The target is a HIRAN domain-containing protein, possibly just one domain of it, and the binder is a nanobody, numbered sequentially along its chain rather than by an antibody scheme.

Target sequence: MSQMRTYIVGSVHHKGAREAIADLRTDEVLTLRREPHNQYDRNAVAVYDACGQMLGYIPRQDAPAVAKVLDLKLPAVAKCRAKGTTSVEINWETKQYEQQP

Starting nanobody: QVQLQESGGGLVQAGGSLRLSCAASGRTDSILAMGWFRQAPGKEREFVAAISWSRGSTNYADSVKGRFTISRDNAKNTVYLQMNSLKPEDTAVYYCAAVVLTPRSVTDKYWGQGTQVTVSS

Computed backbone of the complex, before any changes:
Amino acid sequence: MSQMRTYIVGSVHHKGAREAIADLRTDEVLTLRREPHNQYDRNAVAVYDACGQMLGYIPRQDAPAVAKVLDLKLPAVAKCRAKGTTSVEINWETKQYEQQP
Amino acid sequence: QVQLQESGGGLVQAGGSLRLSCAASGRTDSILAMGWFRQAPGKEREFVAAISWSRGSTNYADSVKGRFTISRDNAKNTVYLQMNSLKPEDTAVYYCAAVVLTPRSVTDKYWGQGTQVTVSS
Repeated sequence: MSQMRTYIVGSVHHKGAREAIADLRTDEVLTLRREPHNQYDRNAVAVYDACGQMLGYIPRQDAPAVAKVLDLKLPAVAKCRAKGTTSVEINWETKQYEQQP
Repeated sequence: QVQLQESGGGLVQAGGSLRLSCAASGRTDSILAMGWFRQAPGKEREFVAAISWSRGSTNYADSVKGRFTISRDNAKNTVYLQMNSLKPEDTAVYYCAAVVLTPRSVTDKYWGQGTQVTVSS
């Protein structure tokens, strides 16, 4: 298992996102969706709550690593790290054949 | 494994109402959200409504906002869809869905078998 701590950006641009984030609970599971054709970032990763509410995006500096995990189809789970915040923890399985220490 | 059983579908006149129910059984302790999708003949399955299991927040497709209400009963592991002011365009097979956390911390989606809703003009 590998892990990244990151956060949600761009929530102001999505209807209902700030209200939904304010209601998140610690350890609430979030959904990641790849947007490879996003005109602003080919590595874009959208973040949704479990009900399909758009919350925002993984920030540009973290998006390449997360996009790679998703493009490789590795099982990954995102969770809210702290109640009412944009703080996110992402955990995924690592393919051993592609890793040298 | 989670099993989902829908009920409450049927034939109704335009302007009428129906209430769908979906009961979850099996490993229900890992349910994160439940909801409804629908599929009309020749169309792709589309989202209708969902409710989070922990905090009860809801999400609706624009086409049903103000007419449909989703609710839950966590003790019975059941979700309900109250459908008011039904239109012929609402005719579809309605599928219950559950989003669950698997033992490996990977989320999966489970589907019911569907219940037919037919709205006559």

The site spans the target's helical D23, strand residues E28 and V29, and loop residues including R25, A50, C51 and E93. Initially, the binder's CDR1 lies against V29 and A50, its CDR2 meets C51 and the charged patch around E28, and its CDR3 reaches E93. Every structure and outcome here is a computed prediction, untested by experiment. Each step mutates the incumbent, the best design so far.

Problem: Does R55->K/S105->Y leave binding unchanged?

Solution: No, predicted binding goes up, and both mutations are kept. In CDR2, R55 forms salt bridges with target E28 and D49. K55 bridges D23 and E28 instead and hydrogen-bonds to the D23 backbone, so its compact charged tip seems to suit this acidic patch. In CDR3, S105 has no lasting contact, whereas the larger Y105 reaches target M1 and V77. Either change could supply the gain.

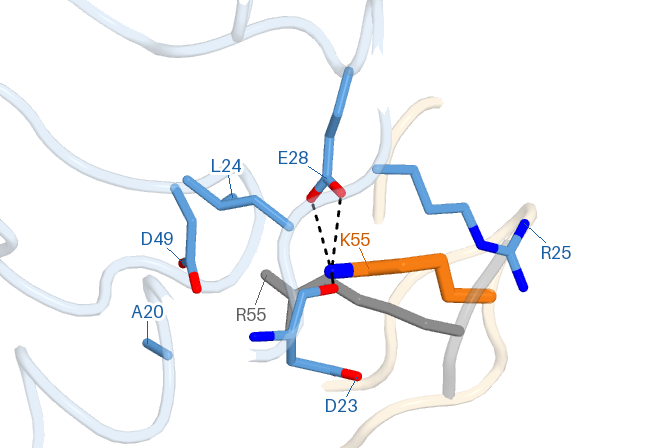
R55->K near target D23, E28 and D49, with the old side chain gray, the new one orange and target residues blue. The close-ups each come from a single predicted structure, whose polar contacts are dashed; some don't hold up in repeat predictions, and the text doesn't count them.

Problem: Is binding lost with K55->R/R104->Y?

Solution: Yes, predicted binding declines, and the incumbent stays. The mutations remove the lysine that bonds to target D23 and the CDR3 arginine that pairs with target E93. The variant cannot be placed reliably, so its new contacts are unknown.

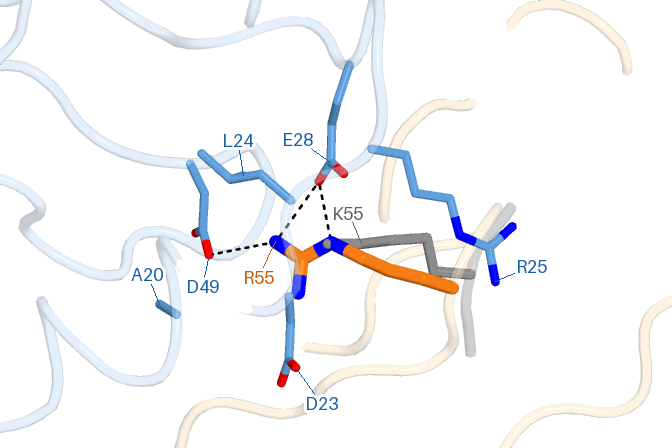
K55->R beside target D23, R25, E28 and D49.

Problem: Would swapping the incumbent for the N59->L/R104->K variant improve our hit against the target?

Solution: Yes, a large predicted improvement, and it becomes the incumbent. In CDR2, N59 gives up a hydrogen bond to the target's C51 backbone, and L59 rests against C51 and Q53, suggesting that this loop favors nonpolar cover. K104 loses arginine's salt bridge with target E93 and only grazes P75. Elsewhere, binder S57 gains a hydrogen bond to target D23, and binder L101 meets target V29.

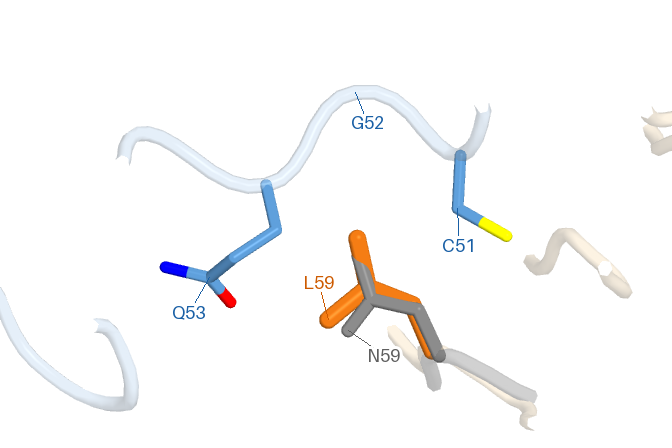
N59->L beside target C51, G52 and Q53.

Problem: Would the S57->N/Y105->D variant be preferred over the incumbent for engaging the target?

Solution: No, the incumbent is predicted to bind far better. The variant has no dependable placement. It replaces the CDR2 serine bonded to target D23 and trades the ring lying on target V77 for a carboxylate, plausibly a poor partner for valine.

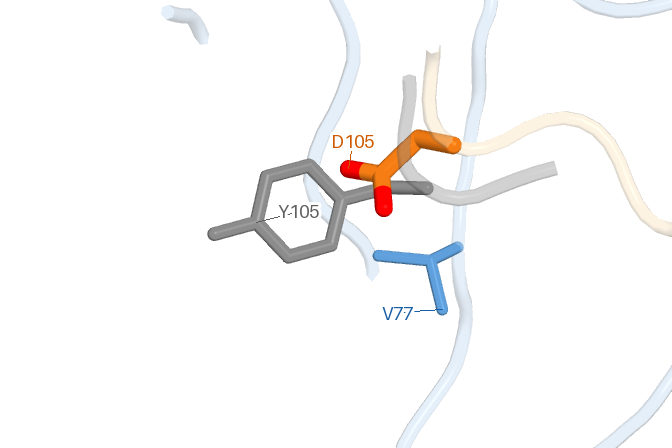
Y105->D near target V77, with the variant overlaid on the earlier pose.

Problem: Does K55->Q/S57->H leave binding unchanged?

Solution: No, predicted binding drops sharply, and both are discarded. No trustworthy complex emerges. Neutral glutamine cannot reproduce lysine's salt bridges with target D23 and E28, and histidine may be too bulky where serine bonds to D23.

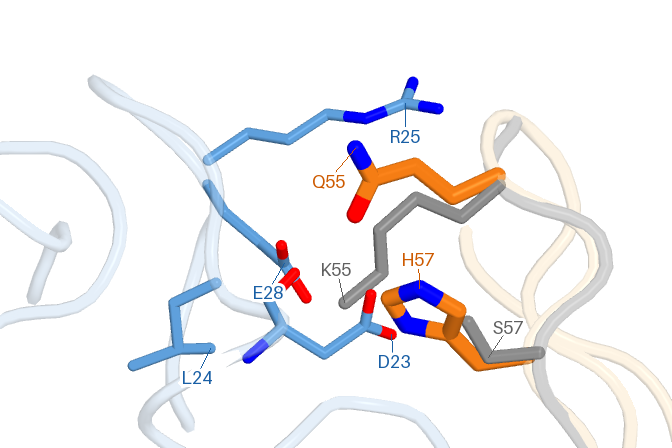
K55->Q/S57->H near target D23, R25 and E28, overlaid on the earlier pose.

Problem: Is binding lost with A50->G/V99->L?

Solution: Yes, modelled binding declines steeply, and the incumbent stands. Binder A50, in CDR2, sits against target C51, which glycine hardly reaches. In CDR3, L99 presses on target A50, which valine only brushes. Yet binder A33, D62 and L101 lose their contacts with target C51, K15 and V29, respectively. Removing a methyl group here and adding bulk there may shift the whole fit.

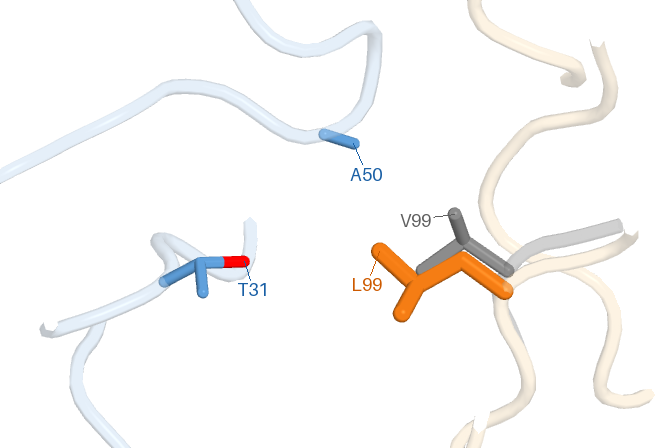
V99->L beside target T31 and A50.

Problem: Would swapping the incumbent for the K55->R/Y105->S variant improve our hit?

Solution: No, a predicted setback, so it is dropped. R55 again pairs with target E28 and D49, giving up lysine's bonds to D23. S105 still touches target V77 but offers less surface than tyrosine. Binder S54 gains a backbone hydrogen bond to target R25, while binder S57 loses its bond to D23. This reversal supports the first step's pair without separating its members.

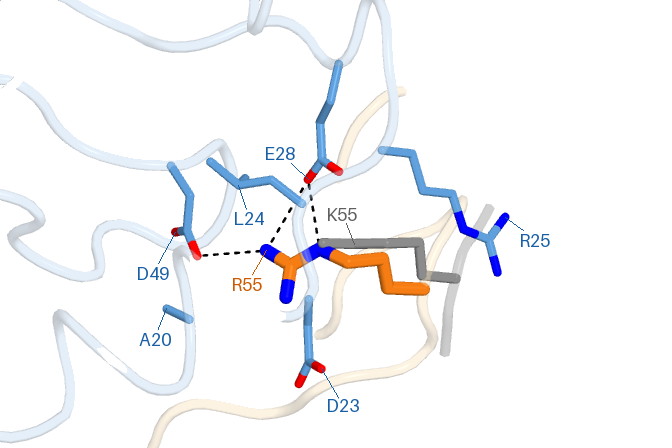
K55->R among target D23, R25, E28 and D49.

Problem: Would the K55->R/L59->N variant be preferred over the incumbent?

Solution: No, the incumbent is expected to bind far better. Arginine again exchanges the bonds to target D23 for a bridge to D49, and N59 replaces leucine's cover of target C51 and Q53 with a hydrogen bond to the C51 backbone. Binder S57 and L101 also let go of target D23 and V29. The loss exceeds that of the previous step, which shares R55, hinting that L59 matters.

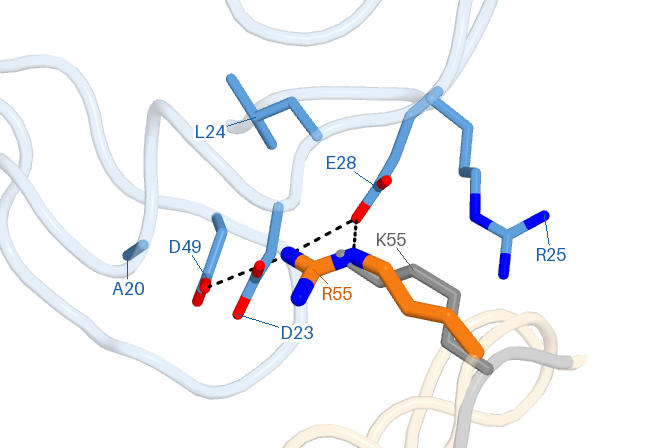
K55->R near target D23, E28 and D49.

Problem: Does I51->F/K55->L leave binding unchanged?

Solution: No, computed binding goes far down, and neither is kept. The variant's position is too uncertain to read contacts from. Leucine cannot pair with target D23 and E28 as lysine does. Binder I51, in CDR2, only skims target C51, so phenylalanine might disturb the nanobody itself.

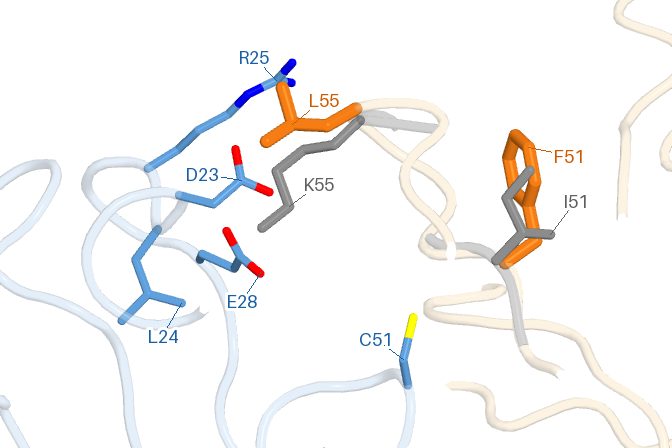
I51->F/K55->L near target D23, E28 and C51, overlaid on the earlier pose.

Problem: Is binding lost with S52->N/T107->I?

Solution: No, a gain is predicted, and both carry forward. In CDR2, S52 scarcely meets target C51, while the longer N52 hydrogen-bonds to target E28. In CDR3, T107 lightly touches target V29 and T31, whereas I107 settles against T31 and V77, apparently suiting these strands' methyl-rich surface. Binder Y105 gains contact with target M1 and P75, plus a hydrogen bond between its backbone and that of A76. The contacts of binder S57 with D23 and L101 with V29 are lost despite the gain.

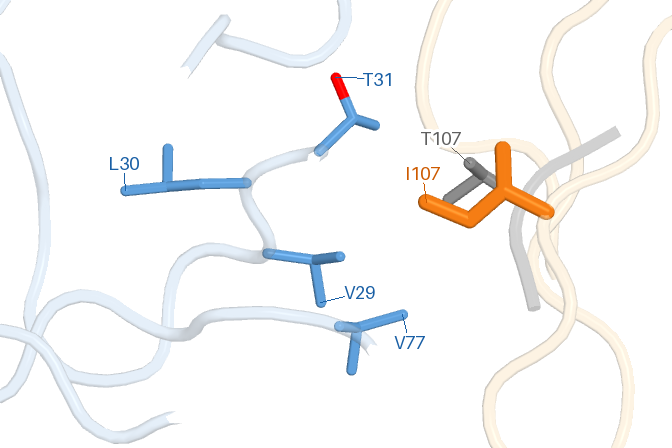
T107->I beside target V29, T31 and V77.

Problem: Would swapping the incumbent for the S57->A/P103->E variant improve our hit?

Solution: Yes, a predicted improvement, giving a new incumbent. Position 57 only brushes target D23 and C51 as either serine or alanine, and CDR3 position 103 has no persistent contact before or after. Binder K55 now nestles against D23, but the contacts do little to explain the gain.

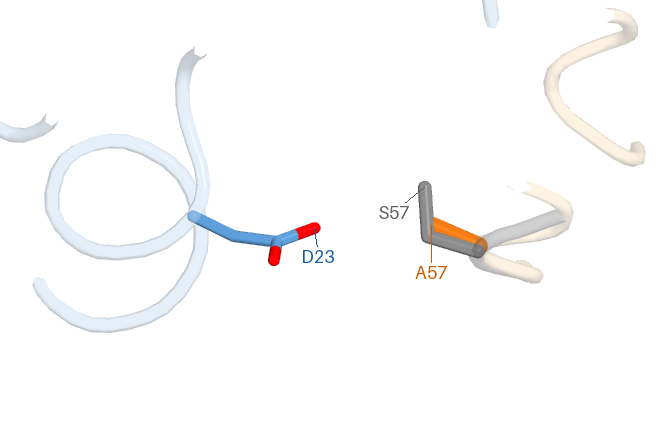
S57->A beside target D23.

Problem: Would the S54->Y/L59->N variant be preferred over the incumbent?

Solution: No, the incumbent is modelled to bind far better. In CDR2, S54 grazes target R25, while tyrosine finds no stable partner. N59 again trades leucine's cover, now spanning target C51, G52 and Q53, for a bond to the C51 backbone, and binder A33 loses C51. Both returns to asparagine accompany large losses, though neither is tested alone.

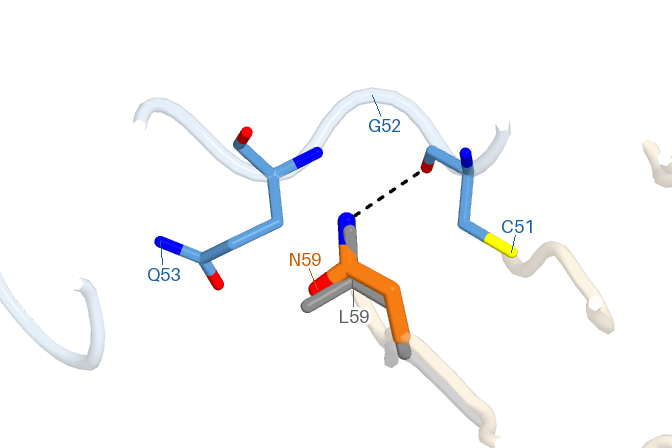
L59->N beside target C51, G52 and Q53.

Problem: Does L59->F/V106->K leave binding unchanged?

Solution: No, predicted binding goes down, and the incumbent remains. F59 keeps target C51 and Q53 but misses G52, so a flat ring may fit this loop less well than leucine. In CDR3, V106 lies against target P75, a nonpolar contact that the charged lysine largely gives up.

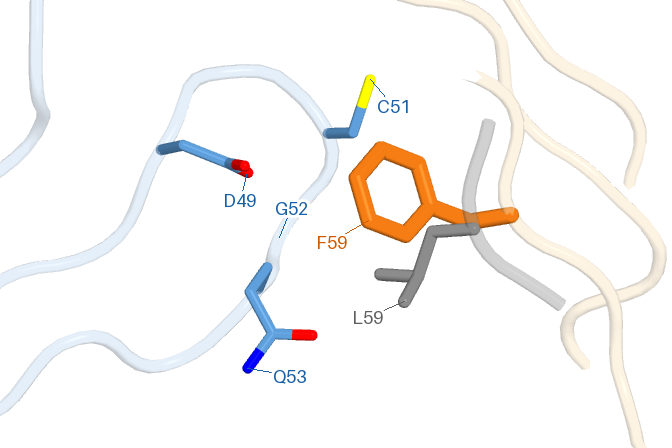
L59->F beside target D49, C51, G52 and Q53.

Problem: Is binding lost with L32->I/V106->I?

Solution: Yes, binding is predicted to decline, so both are set aside. In CDR1, I32 keeps leucine's contact with target V29 and adds target A50, while I106 touches target P75 as valine does. Neighboring binder A33 loses target C51, however, so the altered branching may nudge CDR1 out of place.

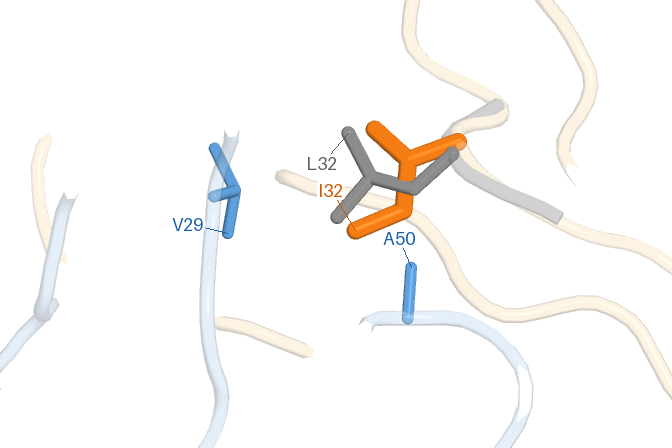
L32->I beside target V29 and A50.

Problem: Would swapping the incumbent for the S54->N/A57->T variant improve our hit?

Solution: No, the predicted change is lateral, and the incumbent is retained. N54 skims target R25 just as serine does, and T57 skims target C51 while losing alanine's faint touch on D23. These peripheral positions seem to tolerate modest changes.

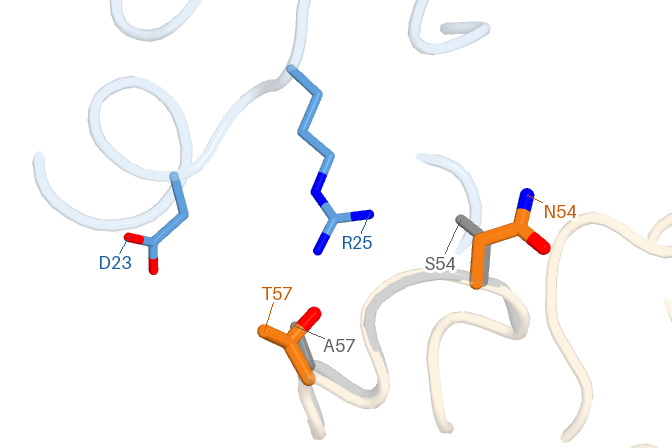
S54->N/A57->T near target D23 and R25.

Problem: Would the A50->L/Y105->I variant be preferred over the incumbent?

Solution: No, the incumbent is predicted to bind far better, and the variant has no reliable docking position. Leucine may overfill the space where binder A50 meets target C51. Isoleucine, though nonpolar, probably cannot match tyrosine's spread across target P75, A76, V77, N91, W92 and E93.

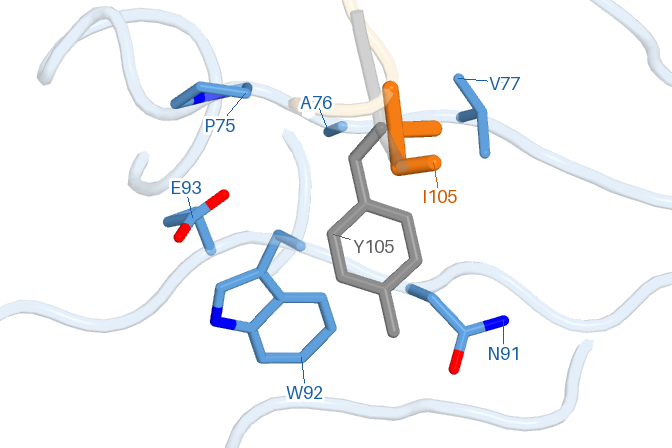
Y105->I near target P75, A76, V77, N91, W92 and E93, overlaid on the earlier pose.

The best design overall carries S52->N/R55->K/S57->A/N59->L/P103->E/R104->K/S105->Y/T107->I. It is predicted to bind far better than the start, with a confidently modelled interface.

Final nanobody: QVQLQESGGGLVQAGGSLRLSCAASGRTDSILAMGWFRQAPGKEREFVAAINWSKGATLYADSVKGRFTISRDNAKNTVYLQMNSLKPEDTAVYYCAAVVLTEKYVIDKYWGQGTQVTVSS

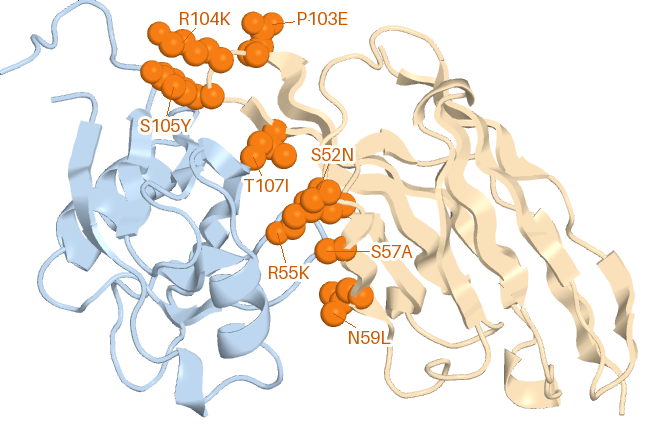
The final complex, with the target pale blue, the binder pale orange and side chains that differ from the start as orange spheres.

Because mutations come in pairs, individual preferences remain inferences. In CDR2, the predictions favor lysine at 55 for target D23 and E28, a hydrogen-bond donor such as N52 for E28, and leucine at 59 over C51, G52 and Q53. Small binder residues A33 and A50 also meet C51, while binder L32 covers target V29 and framework D62 pairs with target K15. In CDR3, they favor a broad aromatic Y105 across the surface around target V77 and W92, with aliphatic V106 against P75 and I107 against V29, T31 and V77.

The predictions disfavor designs with arginine or neutral residues at binder position 55, asparagine or phenylalanine at 59, glycine or leucine at 50, or serine, aspartate or isoleucine at 105. They also caution against bulky rings at 54 and 57, and against even conservative swaps that cost binder A33 its contact with target C51.